# Substitutions in a nanobody modeled against a lipoyl-binding domain

The target is a lipoyl-binding domain-containing protein from Pseudomonadota.

Target sequence: MSEIRIPEDCWDDDSEGAISTWYFDDGDKVESGDVVCEVMNEKVSTEITAPASGLLKIAVPAETPVKKGAVIASVSS

Starting nanobody (VHH) binder, numbered sequentially rather than by an antibody scheme: QLQLVESGGGLVQAGGSMRLSCAASRNIIFFVVGWHRQAPGKQRELVAKIFLESTDYADSVKGRFTISRDNTKNTVYLQMNSLKVEDTAVYYCAAHDAVDNVWYWGQGTQVTVSS

This is the structural model for those sequences.
Amino acid sequence: MSEIRIPEDCWDDDSEGAISTWYFDDGDKVESGDVVCEVMNEKVSTEITAPASGLLKIAVPAETPVKKGAVIASVSS
Amino acid sequence: QLQLVESGGGLVQAGGSMRLSCAASRNIIFFVVGWHRQAPGKQRELVAKIFLESTDYADSVKGRFTISRDNTKNTVYLQMNSLKVEDTAVYYCAAHDAVDNVWYWGQGTQVTVSS
């Protein structure tokens, strides 16, 4: 099982952001390197990739406030 | 692309309350939406802003003004309590999208606080 986190360097302050779009549904198969979602705060929008191949388990739905470093999903093989 | 229409301004006595509305022409959930004001002869200043559930206020209005949003109506509100004569200004709604780095502005609504 590999965790998917909002990177700590995703933006330069402690502000909350949100996932603007999930590109896969919960339970979908993903491959390592696939762009699985887009996250944004007030100033920055960036893409998050899958760290491993397997089944995506979404922990945080889109439009929900989150902080940097939060676990937003996992991938299990 | 995005239209913003302010309403709710007018004349109010000092110590009174007023609620401004900013209606957007489409979904603004991922915009930073704020209220700015400009008094005659002064520069426009940020009063309050909201992004998702996060709010921020100018020191001069903390504890008196509350910004809120209703995403089902694409509308942002400014509740202004304990109004002072120095709150007299034209109030503008503004929205900013980090993806396009574009600012959208409304036409403004006058708030006049009489003593």

Every structure and binding outcome described here is a computational prediction rather than a measurement.

## Round 1: F51M and A98Y

With F51M and A98Y introduced, the predicted affinity of the binder for the target falls. In the starting design, which serves as the parent, Phe51 of CDR2 rests against target Asn41 and Glu42, and Ala98 of CDR3 against target Lys43. The variant cannot be placed reliably. Both substitutions alter residues facing the same target loop, one removing a ring and the other adding one, so either could spoil the fit.

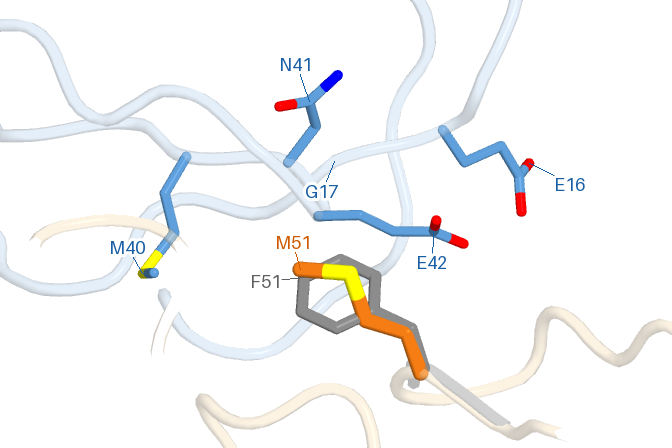
F51M overlaid on the parent's pose near target Met40, Asn41 and Glu42, with the old side chain gray, the new one orange and target residues blue. Dashes in these pictures mark polar contacts in a single prediction; the text counts only contacts that most of the models share.

## Round 2: I29N

I29N in the binder is expected to lower affinity for the target. Ile29, in CDR1, lies against target Glu63, whereas the asparagine variant has no well-defined binding mode. Glutamate has a short hydrocarbon stem beneath its charge, and a branched nonpolar side chain may cover that surface better than an amide does. The parent is kept.

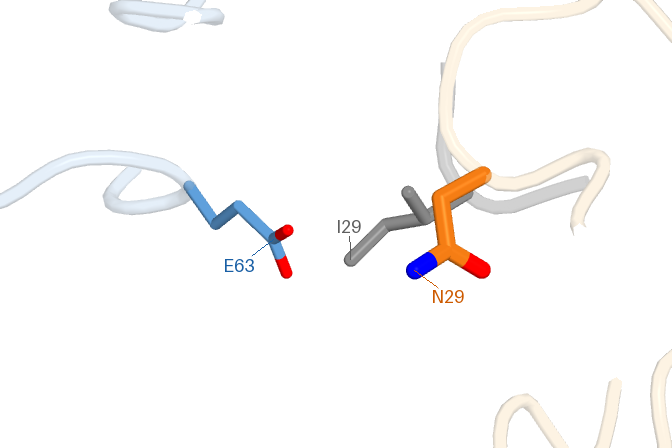
The binder's I29N substitution beside target Glu63.

## Round 3: F51N

Modeling suggests that, upon F51N, the binder loses affinity for the target. The parent's ring lies along target Asn41 and Glu42, and without it no dependable complex emerges. Because this substitution is made alone, it shows that position 51 matters in its own right. Asparagine could in principle hydrogen-bond to this polar loop, but the broad face of phenylalanine appears more useful.

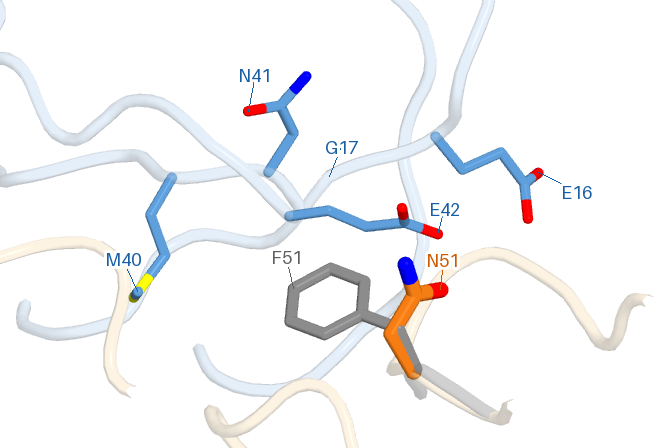
F51N superimposed on the parent's pose, with target Met40, Asn41 and Glu42.

## Round 4: L52Y and D97M

With L52Y and D97M in place, the binder's computed affinity drops. In the parent, Leu52 of CDR2 sits on target Gly17 and Ala18, while Asp97 of CDR3 only grazes target Met40. The variant's placement is uncertain. Glycine and alanine allow a close approach to the target backbone, where tyrosine may be too bulky, although its effect cannot be separated from that of D97M.

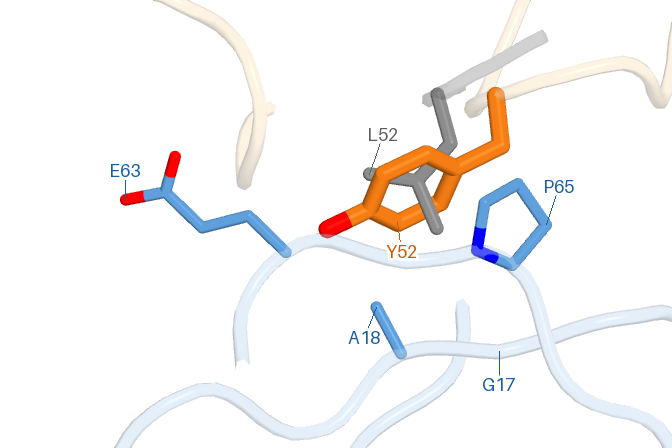
L52Y shown with target Gly17, Ala18, Glu63 and Pro65.

## Round 5: F30Q and V99N

F30Q and V99N together are expected to weaken binding. Phe30 of CDR1 reaches across target Ile19, Ser20, Met40 and Glu63, and Val99 of CDR3 brushes target Met40 and Ser45. No trustworthy arrangement is found for the variant. Both substitutions put polar amides where nonpolar groups approached the target's methionine, a plausible cost that cannot be assigned to either alone.

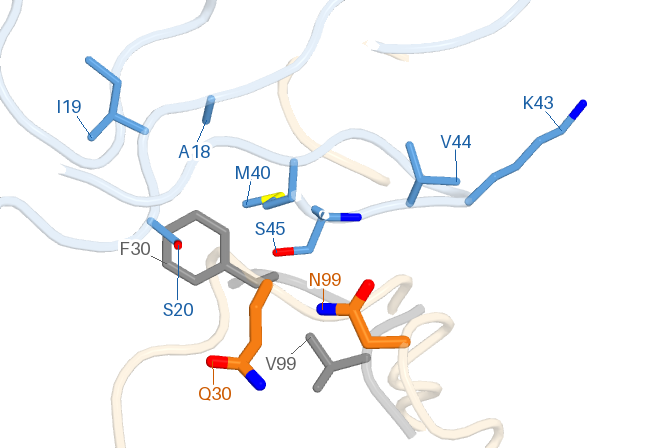
F30Q and V99N among target residues including Ile19, Ser20, Met40 and Ser45.

## Round 6: V32R

Modeling indicates that the binder loses affinity upon V32R. Val32, in CDR1, contacts target Glu42, which also forms a salt bridge with the binder's Lys49. Arginine might seem a natural partner for this glutamate, yet the variant does not dock convincingly. The acid already has a countercharge, and the space occupied by a compact valine may not accommodate a long, charged side chain.

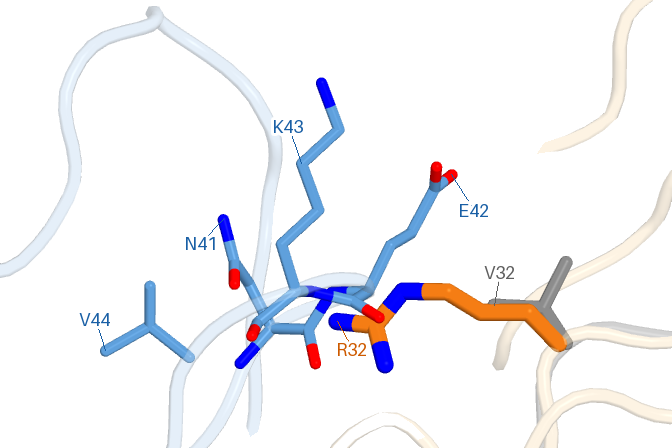
V32R laid onto the parent's pose beside target Asn41, Glu42, Lys43 and Val44.

## Round 7: I29D and F30L

With I29D and F30L introduced, predicted affinity declines, and the starting design remains the parent. Both original CDR1 residues touch target Glu63, with Phe30 also covering target Ile19, Ser20 and Met40. The new contacts cannot be read with confidence. Aspartate would bring a negative charge close to the target's glutamate, so repulsion is a reasonable inference, but the pair does not reveal what F30L does alone.

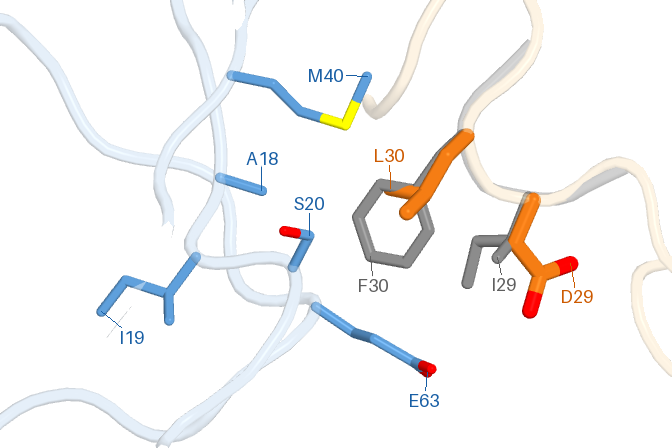
I29D and F30L overlaid on the parent's pose, with target Ile19, Ser20, Met40 and Glu63.

## Round 8: F51K and E53L

F51K and E53L in the binder are expected to reduce affinity. These CDR2 substitutions replace the ring lying on target Asn41 and Glu42 and the glutamate lying on target Pro65. Lysine near an acid and leucine near a proline both look chemically sensible, but the model settles on no clear complex. Loss of the ring may be enough to explain this, as in round 3, though E53L could contribute.

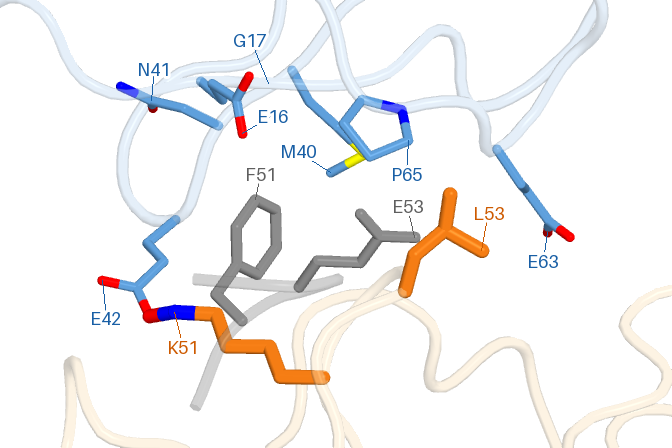
F51K and E53L shown with target Glu16, Asn41, Glu42 and Pro65.

## Round 9: F30L and E53G

Modeling suggests that, upon F30L and E53G, the binder gains a great deal of affinity. Leu30 keeps the phenylalanine's contacts with target Ser20, Met40 and Glu63 but gives up Ile19. Gly53 loses the glutamate's contact with target Pro65 and finds no steady partner. Elsewhere, the binder's Phe51 now also reaches target Met40.

Smaller side chains may let CDR1 and CDR2 settle more comfortably around the methionine, although neither substitution can be credited separately. Since Leu30 is compatible with a good fit, suspicion in round 7 falls more on I29D. The variant carrying F30L and E53G becomes the parent.

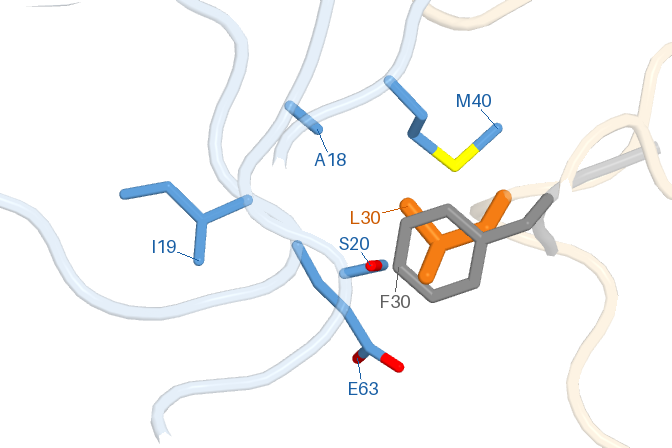
F30L beside target Ala18, Ile19, Ser20, Met40 and Glu63.

## Round 10: V32D and L52Q

With V32D and L52Q introduced, the binder's predicted affinity falls sharply. In the new parent, Val32 meets target Glu42, and Leu52 lies over target Gly17, Ala18 and Pro65. The variant has no reliable bound position. Aspartate would set one acid against another, and glutamine would put a polar group on a largely nonpolar patch, so either could be responsible.

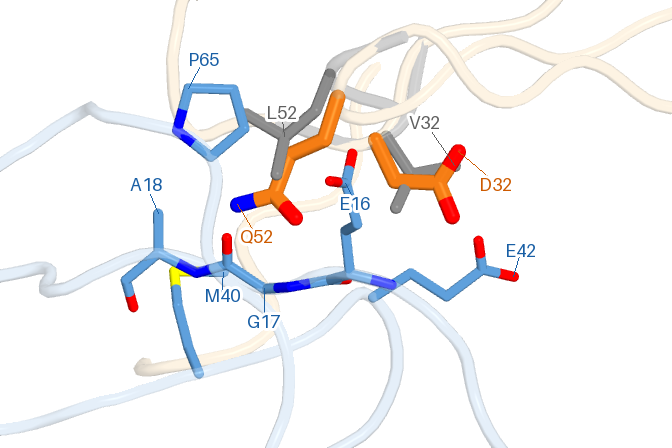
V32D and L52Q superimposed on the parent's pose near target Gly17, Ala18, Glu42 and Pro65.

## Round 11: F51Y and L52T

F51Y and L52T are expected to lower affinity greatly. The parent's Phe51 covers target Met40, Asn41 and Glu42, while its neighbor Leu52 covers target Gly17, Ala18 and Pro65. Once both change, the binding geometry becomes uncertain. Each substitution adds a hydroxyl to a nonpolar contact surface, and threonine also shortens the reach of position 52, but this round cannot distinguish their effects.

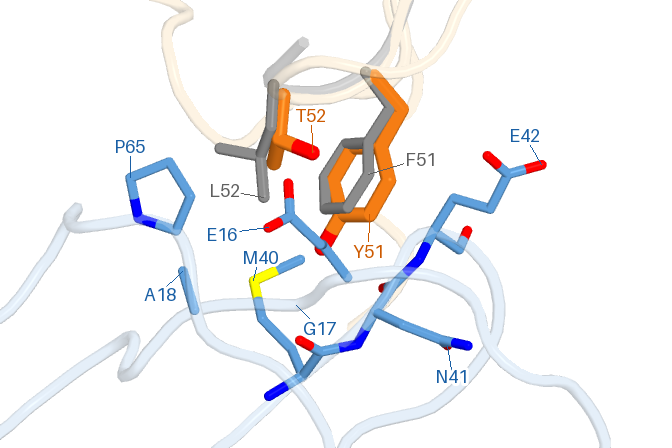
F51Y and L52T laid onto the parent's pose, with target Gly17, Ala18, Met40, Asn41, Glu42 and Pro65.

## Round 12: L52V

According to the model, the binder loses affinity upon L52V. Valine retains the contacts with target Gly17 and Pro65 but exchanges Ala18 for Glu16. The effects spread to other loops: binder Ile29 gains contact with target Pro65, while Ala98 and Val99 of CDR3 lose their packing against target Lys43 and Met40, respectively. The longer leucine may hold the binder where CDR2 and CDR3 can engage together, and it is retained.

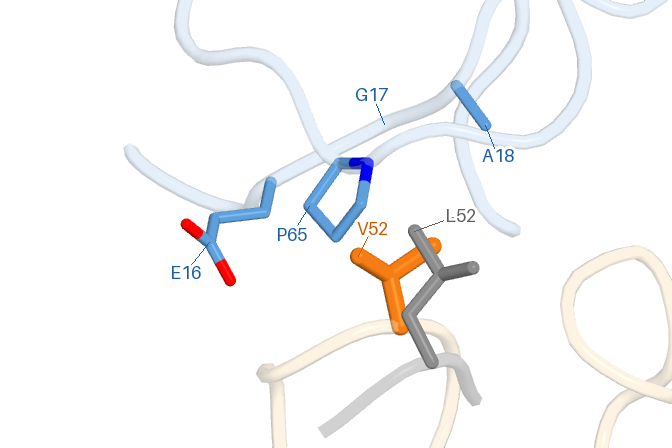
L52V beside target Glu16, Gly17, Ala18 and Pro65.

## Round 13: F51Y

With F51Y introduced alone, computed affinity drops steeply. Phe51 fits against target Met40, Asn41 and Glu42, whereas the tyrosine variant cannot be positioned with any assurance. The only difference is a hydroxyl at the tip of the ring, which may lack room or be buried without a hydrogen-bond partner. This seemingly conservative substitution is sufficient for a loss like that in round 11.

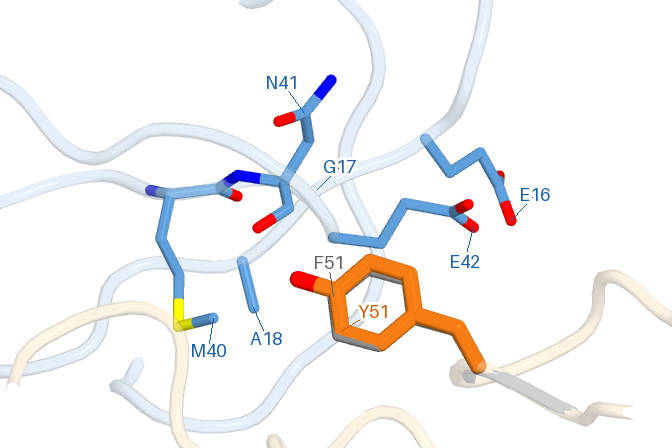
F51Y overlaid on the parent's pose among target Glu16, Gly17, Ala18, Met40, Asn41 and Glu42.

## Round 14: N27H and F51Y

N27H and F51Y in the binder are expected to weaken binding severely. In the parent, Asn27 of CDR1 hydrogen-bonds to target Glu63, and Phe51 spans target Met40 to Glu42. No credible complex is obtained for the variant. As F51Y is already very damaging alone, the result shows only that histidine at position 27 does not rescue it.

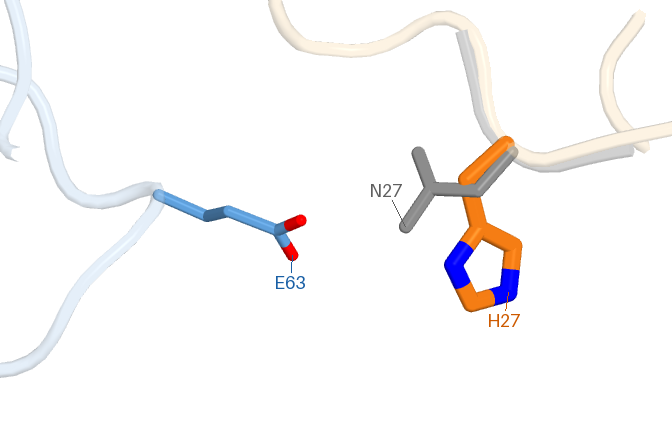
N27H superimposed on the parent's pose next to target Glu63.

## Round 15: G53E and H96Y

Modeling suggests that, upon G53E and H96Y, the binder gains affinity. Where Gly53 had no lasting contact, Glu53 lies against target Pro65 and makes a backbone hydrogen bond with target Glu16, although this brings their negative charges close. Binder Leu52 also gains contact with that target glutamate. In CDR3, His96 only skimmed target Glu42, and Tyr96 touches target Glu42 and Lys43 just as lightly.

The clearer contact changes are in CDR2, but the gain belongs to the pair, and both substitutions pass into the new parent. The return of the starting glutamate shows that a favorable prediction does not require glycine here.

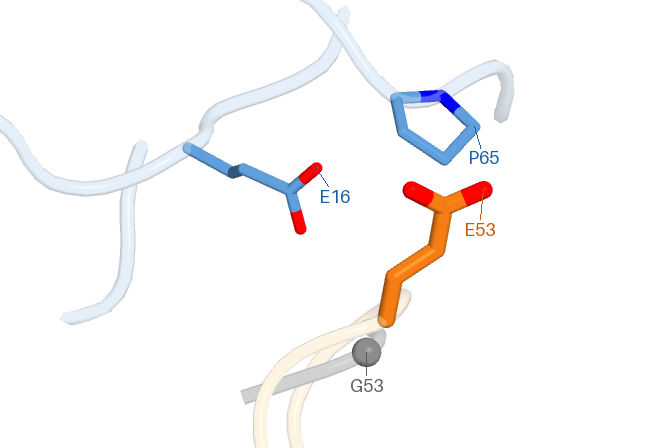
G53E shown with target Glu16 and Pro65.

## Round 16: E53N

With E53N introduced, the predicted affinity of the binder rises. Asn53 hydrogen-bonds to target Glu16 without the like-charge pairing that glutamate imposed. Position 53 no longer rests on target Pro65, and binder Leu52 loses its contact with target Glu16. Relief of repulsion, with a hydrogen bond still in place, probably outweighs the lost packing. This variant becomes the parent.

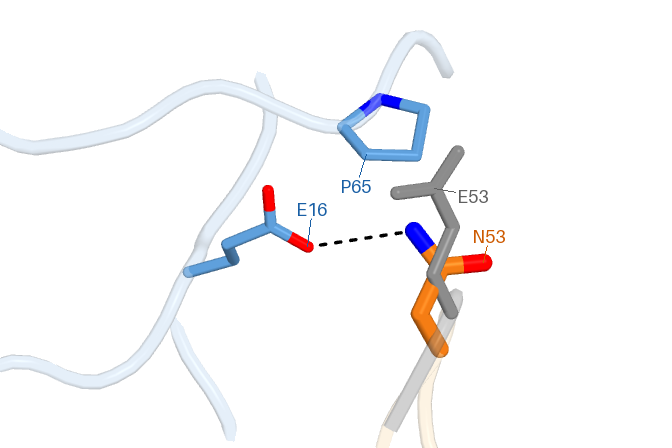
E53N beside target Glu16 and Pro65.

## Round 17: S54R and A98D

S54R and A98D are expected to reduce affinity substantially. Ser54 of CDR2 only brushes target Glu42, and Arg54 likewise makes just glancing contact with target Ser15 and Glu42. Whereas Ala98 sat against target Lys43, Asp98 merely skirts target Glu42, Lys43 and Val44, forming no salt bridge. The binder shifts, and its Val99 no longer rests on target Met40.

Repulsion from the target's Glu42 may outweigh any attraction of the aspartate to the neighboring lysine, though the arginine could also drive the shift. Neither substitution is kept.

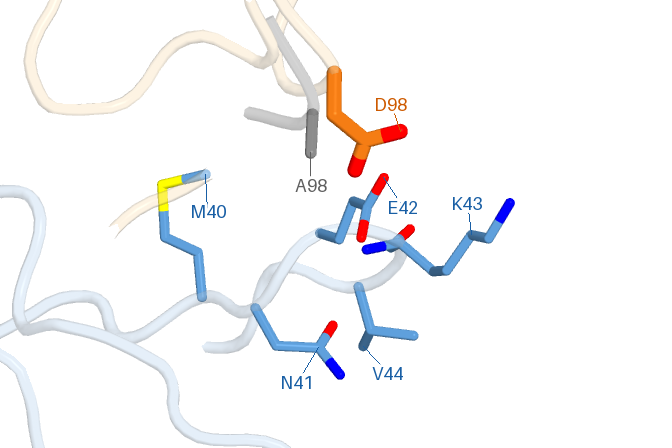
A98D alongside target Met40, Asn41, Glu42, Lys43 and Val44.

## Round 18: I29E

Modeling indicates that the binder loses much of its affinity upon I29E. The parent's Ile29 leans on target Glu63, and the variant lacks a dependable binding mode. Charge repulsion is a likely contributor, but neutral asparagine also fares poorly in round 2. The explanation common to asparagine, aspartate and glutamate at this position is the loss of nonpolar packing.

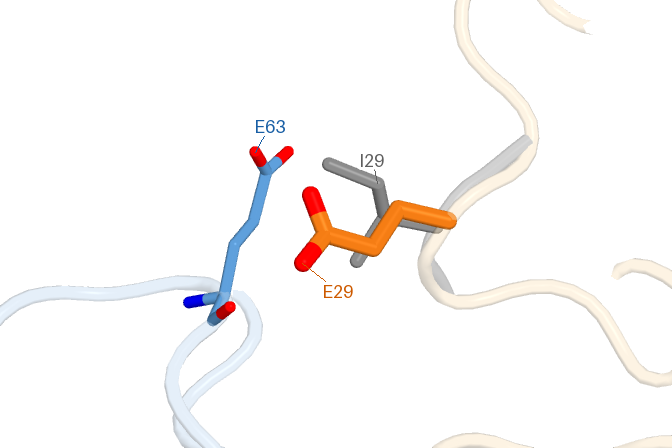
I29E laid onto the parent's pose beside target Glu63.

## Round 19: F51K

With F51K introduced, predicted affinity falls markedly, and the parent is unchanged. The ring's contacts with target Met40, Asn41 and Glu42 give way to an unresolved interface. Separated here from the E53L of round 8, lysine is harmful by itself. A flexible, positively charged chain apparently cannot replace a flat nonpolar surface, even next to a glutamate.

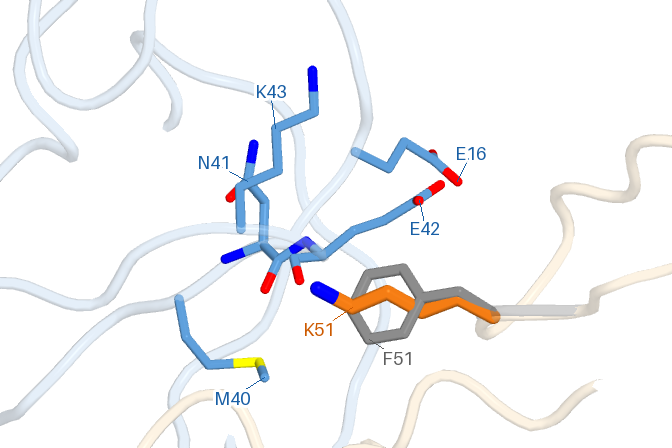
F51K overlaid on the parent's pose, with target Glu16, Met40, Asn41, Glu42 and Lys43.

## The resulting design and the target's preferences

The best design is that of round 16, which differs from the start by F30L, E53N and H96Y. It is predicted to bind far better than the starting nanobody, although its interface is modeled with only moderate confidence.

Final sequence: QLQLVESGGGLVQAGGSMRLSCAASRNIILFVVGWHRQAPGKQRELVAKIFLNSTDYADSVKGRFTISRDNTKNTVYLQMNSLKVEDTAVYYCAAYDAVDNVWYWGQGTQVTVSS

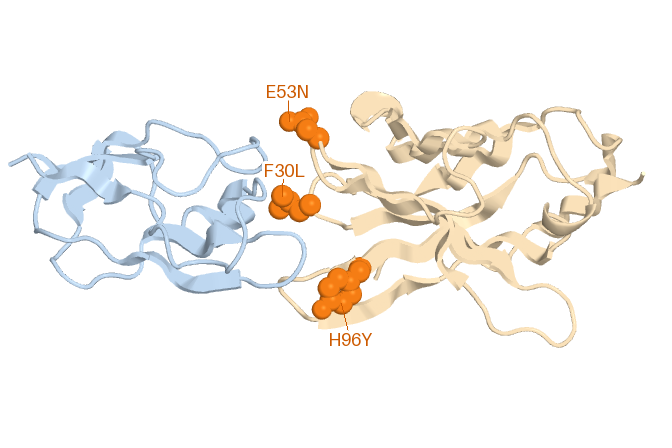
The whole final complex, with the target pale blue, the binder pale orange and the side chains changed by F30L, E53N and H96Y as orange spheres.

The predictions favor closely fitted nonpolar side chains around target Met40 and the loop that follows it. Binder position 51 is the best-supported case, with phenylalanine preferred to asparagine, lysine and even tyrosine. Leu30 and Val99 also cover the methionine, Val32 meets target Glu42, and the small Ala98 meets target Lys43. To the sides, Ile29 rests on target Glu63, and Leu52, which is preferred to the shorter valine, rests on target Gly17 and Pro65. Support for Leu30, Ala98, Val99 and the peripheral Tyr96 comes only from paired substitutions.

The target's glutamates are met by the binder's polar residues: Lys49 forms a salt bridge with target Glu42, Asn27 hydrogen-bonds to target Glu63, and Asn53 hydrogen-bonds to target Glu16. Only position 53 is tested in isolation, and there a neutral amide is favored over an acid.

The predictions argue against placing acids near these glutamates, clearly at binder positions 29 and 53 and more tentatively at 32 and 98. They also argue against trading a packing residue for a positive charge at positions 32 and 51. Although the site is acidic, they favor a binder that preserves its nonpolar fit and places hydrogen-bonding side chains around the edge.